The target was a cupin type-2 domain-containing protein from Thioalkalivibrio.

Target sequence: MATRHARPGEVVDLATWGDELPGAHSKTIAKQTHMELARIVLRAGESWEAHRVDGPLVFQCLSGRFRFRVGSEDRLLTAGQLLYLQGGEVHAVHAQTDATALLTILFT

Starting nanobody (VHH), numbered sequentially along the chain: QVQLVESGGGLVQAGGSLRLSCAASGSISDDDEIGWYRQAPGKQRELVAAIMVAGIKKYADSVKGRFTLSRDNAKNTVYLQMNSLKPEDTAVYYCNVHEDSDYWGQGTQVTVSS

A model of the two together, with the target as the first chain:
């Protein structure tokens, strides 16, 4: 039924996520009291609706290319690049290509 | 196993609105991706909108600003509010839940006349 979460200490291999794109979907990797990890998959021409989360987040591009908007500024993220936000910052994301990312959300 | 039943499709004039419903007959986790795809004749099935991890909503560029996805957990139902409809929105709309496997509804026809 539900997607299996990784357990504490379990190794999660990020290196293959780009190669999995034809069948890949976004999924929760781990959800704990203080932290959530998620795989993000967007196809070219898909966008996250502008939103905010209460805690800080890290968005790490693993494959492809995202346009990431914070406030009125856009910036490009490609594989190997990341950014972080404080809690409460409104952001939106657009995939310029099929793309994958690791999202980490912290709850403080 | 999850069964998905779509409803709300139909014929509407351009500029009009429709609201699609997808009722699920099993547990849908907040961790699962649930949403709508569509397929027009001769075209590949494409994403319309989905609620993904952390409750984040994603939309195809072609519908952003016109379609709104929402979820009623008490009814185990996801809705697609489709406003400012255009003839190019004509397609069969499918509800989808992705966990370890994909589950699909049977589809509901939306036809937008000019």
């Amino acid at each position: 039924m539900a997607t299996r979460h990784a357990r504490p200490g379990e190794v999660v291999d990020l290196a293959t996520w780009g190669d999995e794109l034809p069948g890949a979907h976004s999924k929760t990797i781990a959800k704990q009291t203080h932290m959530e990890l998620a795989r993000i998959v967007l196809r070219a021409g898909e966008s996250w609706e502008a939103h905010r989360v209460d805690g800080p987040l890290v968005f790490q591009c693993l494959s492809g290319r995202f346009r990431f908007r914070v406030g009125s500024e856009d910036r490009l993220l490609t594989a190997g690049q990341l950014l972080y936000l404080q809690g409460g910052e409104v952001h939106a994301v657009h995939a310029q290509t099929d793309a994958t990312a690791l999202l980490t959300i912290l709850f403080t | 196993q999850v069964q998905l039943v779509e409803s709300g499709g139909g014929l509407v004039q351009a500029g009009g609105s429709l609201r699609l419903s997808c009722a699920a007959s099993g547990s849908i986790s907040d961790d699962d991706e649930i949403g709508w795809y569509r397929q027009a004749p001769g075209k590949q099935r494409e994403l319309v909108a989905a609620i993904m991890v952390a409750g984040i909503k994603k939309y195809a560029d072609s519908v952003k600003g016109r379609f709104t996805l929402s979820r009623d957990n008490a009814k185990n139902t996801v809705y697609l509010q489709m406003n400012s409809l255009k003839p190019e929105d004509t397609a069969v709309y499918y509800c989808n839940v992705h966990e370890d496997s994909d589950y699909w509804g049977q589809g509901t026809q939306v036809t937008v006349s000019s």

All structures and binding effects here were predicted from modeled interfaces, not measured.

The first variant combined E33S in CDR1 with D100L in CDR3. Binder E33 had hydrogen-bonded to the backbone of target S26, while D100 only grazed target A2, T3 and R4. The predicted verdict was a large loss. No reliable binding pose emerged, so neither substitution could be singled out, and the starting design remained the current lead.

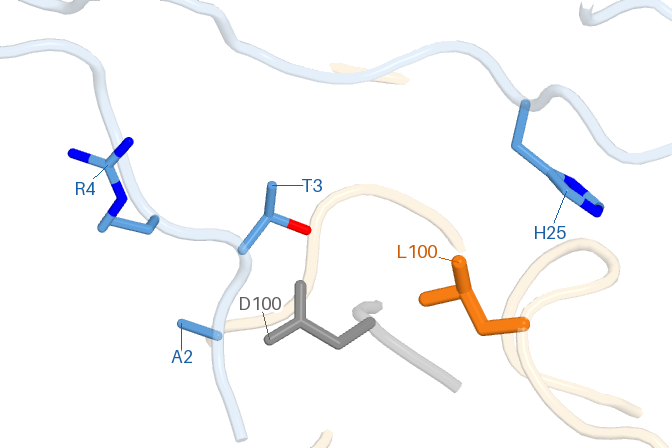
D100L overlaid on the earlier pose near target A2, T3, R4 and H25, with the old side chain gray, the new one orange and target residues blue. In every panel, a dashed line is a polar contact in that particular model; the text goes by what most predictions agree on, which may be fewer bonds.

Next came K57Q, E99T and D100F. Binder K57, in CDR2, had rested against target E49 and shared a backbone hydrogen bond with it, while E99 and D100 skimmed the target's N-terminus. Modeling suggested much poorer binding, again without a trustworthy pose. Both variants so far had made position 100 hydrophobic, but the accompanying substitutions left the cause open.

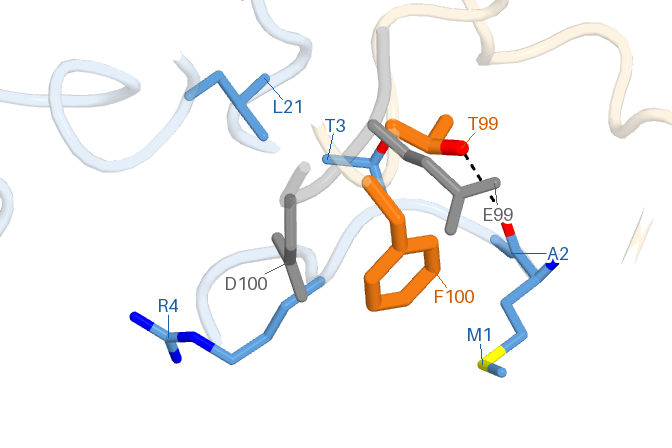
E99T and D100F beside target M1, A2, T3, R4 and L21.

V53L lengthened a CDR2 side chain that lay against target S26, K27, T28 and A38. Predicted binding went up, and this variant became the current lead. L53 kept the contacts with S26, K27 and A38 but not T28, and binder M52 lost touch with target I40. Leucine may have filled the site better while staying nonpolar, although the contacts alone did not explain the gain.

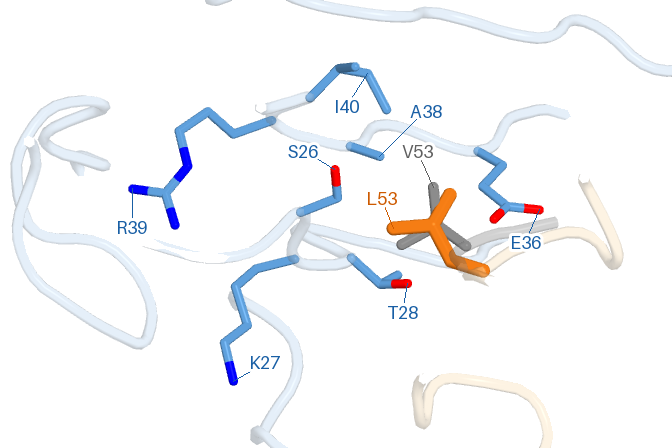
V53L among target S26, K27, T28, A38 and I40.

L53Y, I56Y and E99P were then tried together. Binder L53 sat as just described, I56 lay against target W48 and H51, and E99 now hydrogen-bonded to target M1 and, through its own backbone, to K27. The modeled complex suggested much looser binding. Y53 shifted toward target E36, L103 and I105, Y56 reached further and hydrogen-bonded to target H91, and P99 lost both hydrogen bonds. The new aromatic contacts may not have made up for leaving S26 and K27 and losing the CDR3 bonds.

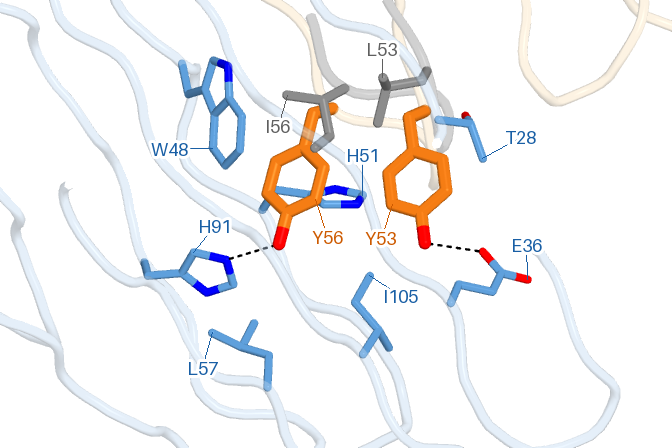
L53Y and I56Y with target E36, W48, H51, H91 and I105.

E99K and D102V removed two acids from CDR3. Binder E99 had those bonds to target M1 and K27, and D102 only brushed target H25. The prediction was improved binding, so both substitutions joined V53L in the current lead. K99 kept only the hydrogen bond to the M1 backbone, while V102 settled against target P22. A small hydrophobic side chain plausibly suited the proline ring better than a carboxylate, though the charge reversal at 99 could also have contributed.

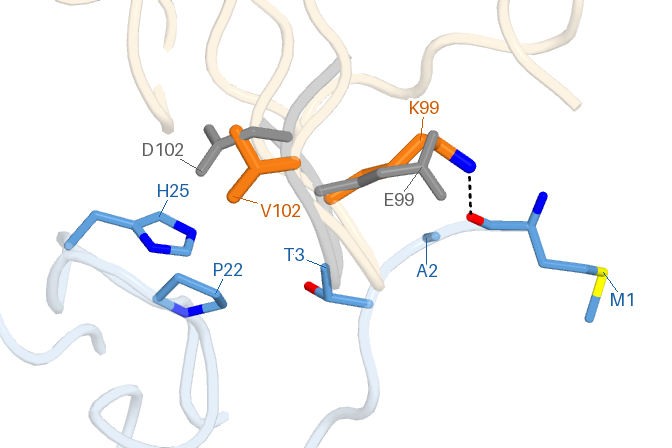
E99K and D102V near target M1, T3, P22 and H25.

The next variant paired L53P with Y59F. In the current lead, binder L53 touched target S26, K27, A38 and also I40, while Y59 lay against target E49 and made a backbone hydrogen bond to S47. Predicted affinity decreased sharply. F59 preserved both interactions, but P53 no longer reached A38 or I40, and the salt bridge from binder D30 to target K31 disappeared. The short, rigid proline was the likelier culprit.

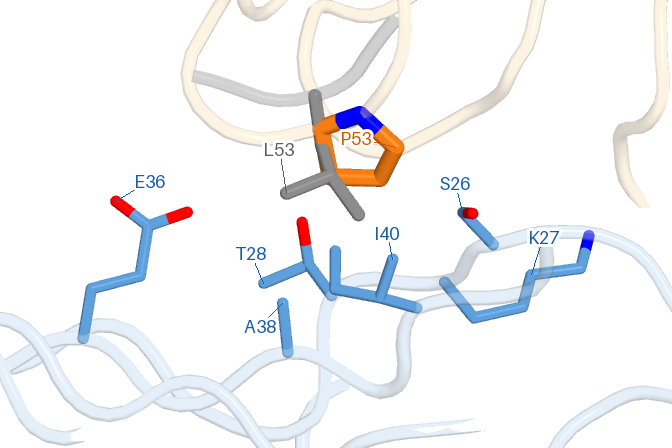
L53P beside target S26, K27, T28, A38 and I40.

D31F and L53W introduced two aromatics. Binder D31 had hydrogen-bonded to target H5 and T28 and formed a salt bridge with K31, though it sat near the like-charged E36. L53 occupied its usual site. The computed result was a heavy loss. F31 found no lasting contact, and W53 moved off target S26, K27 and I40 toward K31 and L103. Losing a polar anchor and overfilling the leucine site could both have mattered.

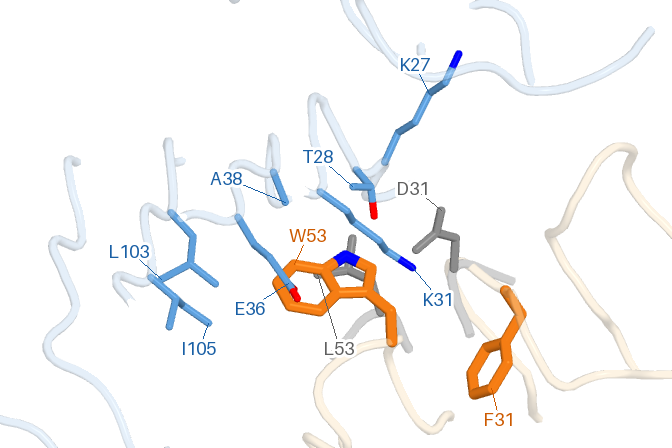
D31F and L53W with target K27, T28, K31, A38 and L103.

A54L, K58V and V102E followed. Binder A54 had been marginally in contact with target E36, K58 hovered near target L42 and E46 to W48, and V102 leaned on target P22. The model pointed to far poorer binding. L54 reached target I105 and V58 met L42 and W48, but E102 held no contact, and binder L53 came away from target S26 and K27. Extra bulk at 54 may have displaced its neighbor, while the acid at 102 gave up a hydrophobic contact.

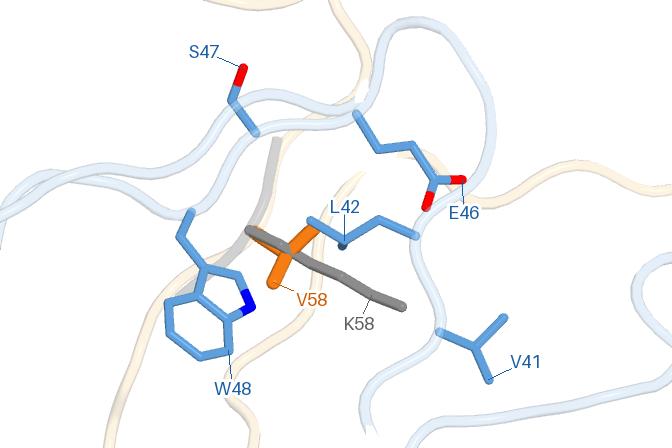
K58V facing target L42, E46, S47 and W48.

K58R was tested alone, replacing the binder lysine that lay loosely over target V41, L42 and E46 to W48. Predicted binding fell far below the current lead, and the complex had no dependable pose. Since the charge was unchanged, the larger guanidinium group may have fitted poorly here, but there were no contacts to confirm that.

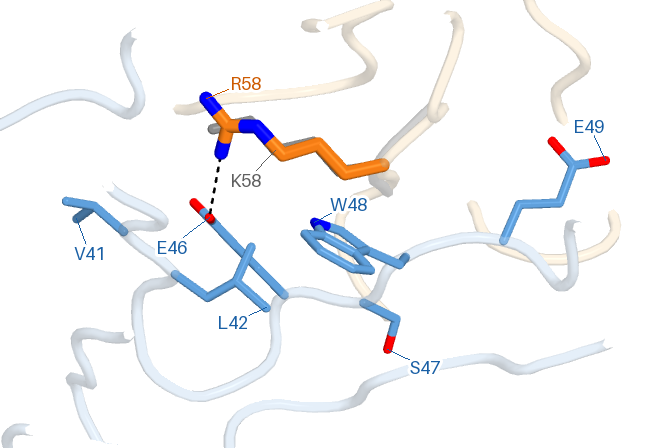
K58R near target V41, L42, E46 and W48.

L53Y returned, this time with I56F. Binder L53 had spanned target S26, K27, A38 and I40, and I56 had covered target W48 and H51. The modeled interface suggested a much weaker hold. F56 kept its partners and added the target's V53, whereas Y53 retained only A38 and picked up L103. As before, tyrosine seemed unable to sit where leucine did, although the phenylalanine could not be cleared.

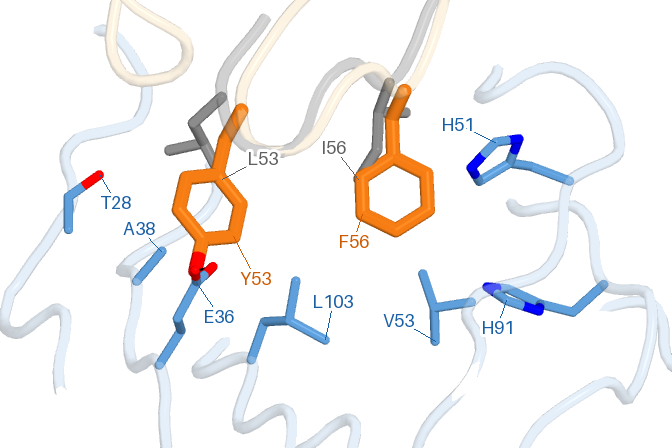
L53Y and I56F with target A38, H51, V53 and L103.

Y59Q replaced the binder tyrosine that touched target E49 and bonded through its backbone to S47. Binding was predicted to be essentially unaltered, and the current lead stayed in place. Q59 reproduced both interactions, though a few contacts elsewhere dropped out. The ring appeared dispensable, which made sense for a position whose hydrogen bond came from the main chain.

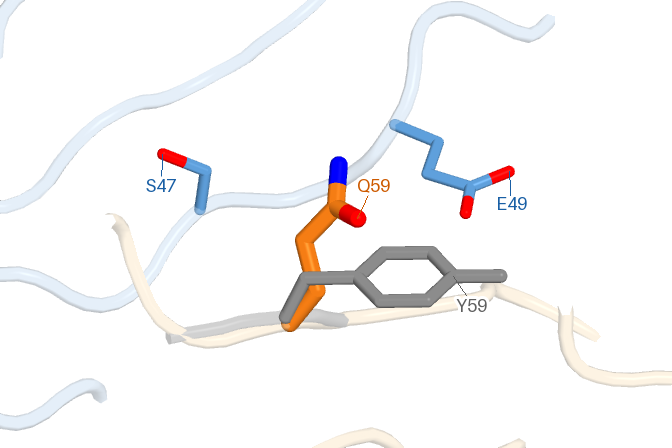
Y59Q beside target S47 and E49.

D30N and E33V took two acids out of CDR1. Binder D30 had formed a salt bridge with target K31, while E33 by now only grazed target H25. Computed affinity dropped steeply, and no credible pose was found. Asparagine could not have kept the salt bridge, which offered one explanation, but the valine's effect was not separated from it.

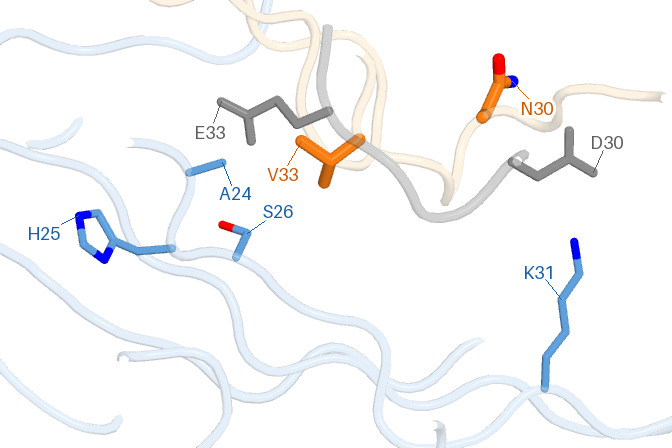
D30N and E33V near target H25, S26 and K31.

Another variant carried S29R, D30G and A54V. Binder S29 and A54 had only slight contact with target A2 and E36, respectively, and D30 paired with target K31. The predicted outcome was a large loss. R29 merely skimmed target R4 and H5, G30 made no stable contact, and V54 reached target I105. Binder D31 also lost its salt bridge, so target K31 lost both acidic partners. As with A54L, binder L53 slipped off target S26, again hinting at crowding from position 54.

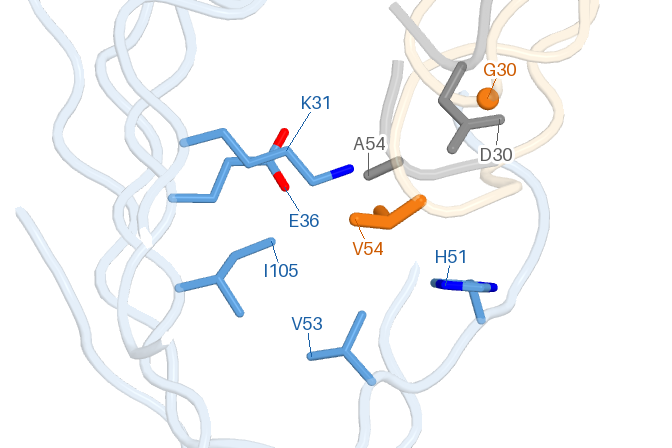
D30G and A54V with target K31, E36 and I105.

D32E, L53Y and K57R came next. Binder D32 had no persistent partner, L53 sat between target S26 and I40, and K57 was backbone-bonded to target E49. Modeling indicated much poorer binding. E32 gained a hydrogen bond to the target A2 backbone, and R57 added a salt bridge to E49. However, Y53 again left target S26 and K27, and binder D31 lost its hold on T28 and K31. The new polar bonds apparently did not offset that disruption.

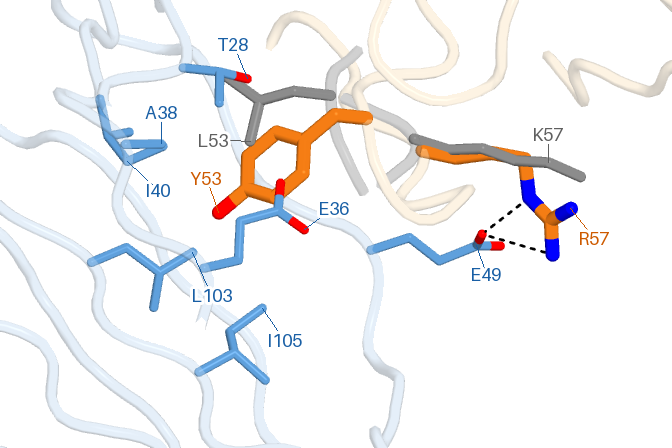
L53Y and K57R with target E36, A38, I40, E49 and L103.

S29R and D32E were also combined with K58D. None of the original binder residues had a firm contact: S29 was near target A2, D32 was unpartnered, and K58 lay near target L42 and E46. Predicted binding was far below the current lead, with no well-defined pose. An aspartate near target E46 could have been repelled, but that remained a guess with three substitutions in play.

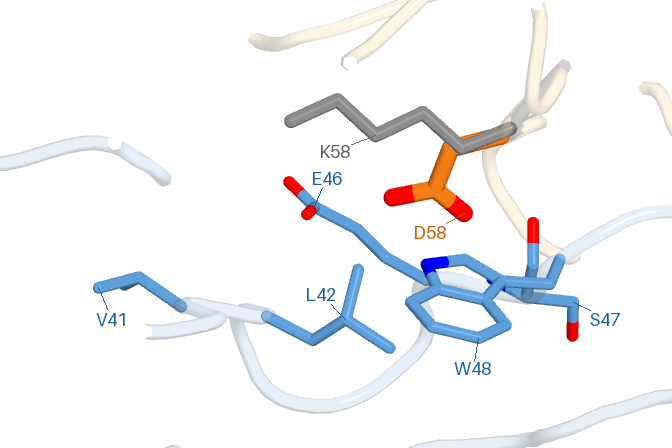
K58D overlaid on the earlier pose near target L42, E46 and W48.

L53K put a charge in place of the binder leucine that contacted target S26, K27, A38 and I40. The modeled complex suggested greatly loosened binding. K53 hydrogen-bonded to target T28 and formed a salt bridge with E36, but it sat close to the positive K31 and abandoned leucine's packing. Binder D30 lost its salt bridge, and D31 its bonds to target H5 and T28. The lysine probably upset the neighboring CDR1 network as well as vacating its own site.

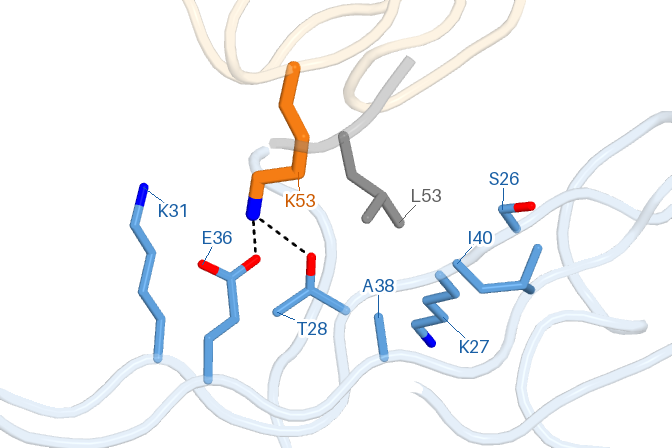
L53K among target T28, K31, E36, A38 and I40.

D31E, E33T and K58V were then made together. Binder D31 had engaged target H5, T28 and K31 while lying near E36, E33 brushed target H25, and K58 was loosely placed near target L42. The model predicted improved binding, and this became the current lead. E31 hydrogen-bonded to H5 and rested against H5 and T28, losing the K31 salt bridge and the T28 hydrogen bond but also the close approach to E36. T33 only grazed target S26, and V58 nestled against L42. Binder D32 gained a hydrogen bond to target T3, M52 a contact with S26, and V102 one with L21. Less repulsion and better nonpolar packing were plausible reasons, though no single substitution could be credited. K58V had also appeared in a variant that fared badly, so its companions mattered.

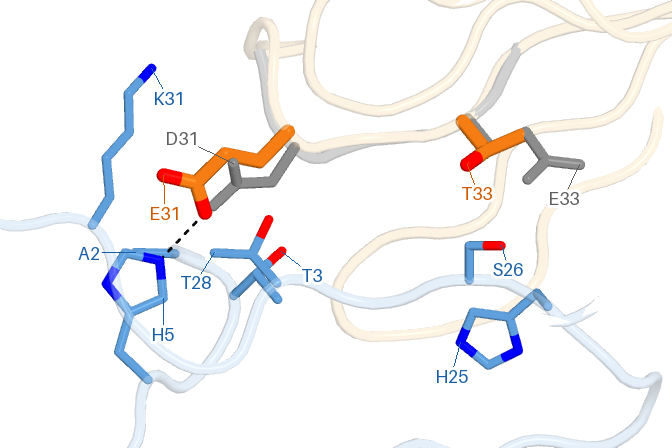
D31E and E33T near target T3, H5, S26, T28 and K31.

D30L, I56Q and Y59I were tried on that lead. Binder D30 had paired with target K31, I56 lay against target W48 and H51, and Y59 engaged target S47 and E49. Predicted affinity decreased greatly, and the pose could not be resolved. Removing the salt bridge and making position 56 polar were both reasonable suspects, but neither was isolated.

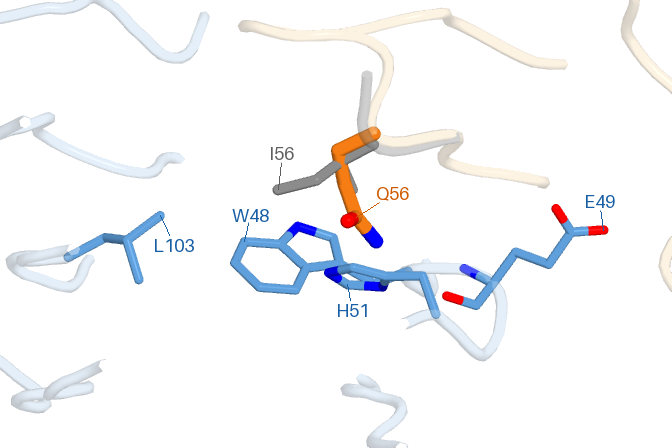
I56Q overlaid on the earlier pose near target W48, E49 and H51.

The best design overall therefore carried D31E, E33T, V53L, K58V, E99K and D102V. It was predicted to bind far better than the starting nanobody, with a confidently modeled interface.

Final sequence: QVQLVESGGGLVQAGGSLRLSCAASGSISDEDTIGWYRQAPGKQRELVAAIMLAGIKVYADSVKGRFTLSRDNAKNTVYLQMNSLKPEDTAVYYCNVHKDSVYWGQGTQVTVSS

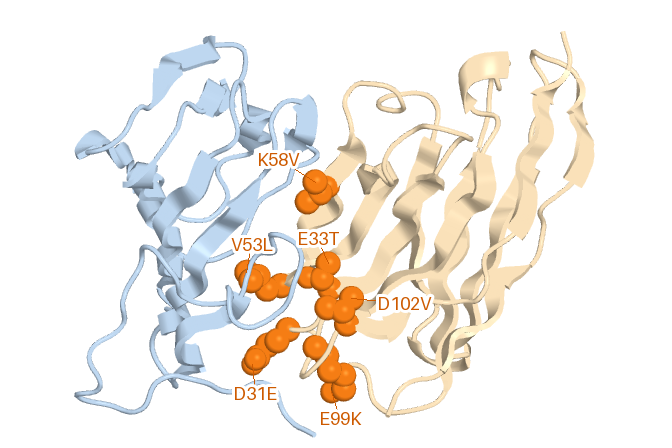
The whole final complex, with the target pale blue, the binder pale orange and the side chains that differ from the start as orange spheres.

For this target, the predictions favored a CDR2 with moderately sized nonpolar side chains: binder M52 against target S26 and W48, L53 against S26, K27, A38 and I40, I56 against W48 and H51, and V58 against L42. Backbone hydrogen bonds from binder 57, 59 and 61 to target E49, S47 and G45 held the edge of the interface, and position 59 accepted glutamine as well as tyrosine. They also favored an acidic CDR1, with binder D30 paired to target K31, E31 bonded to H5 and D32 to T3. In CDR3, the preferred combination was binder K99 at target M1 and a small hydrophobe at 102 against L21 and P22.

The clearest things to avoid were lysine at binder position 53 and arginine at 58, each predicted to be very damaging alone. Aromatics or proline at 53, aromatics at 56, larger residues at 54, hydrophobes at 100 and removal of the acid at 30 all fared badly too, but only in combinations, so those warnings were less certain. Added contacts were generally not favored when they came at the expense of the position 53 site or the CDR1 anchors.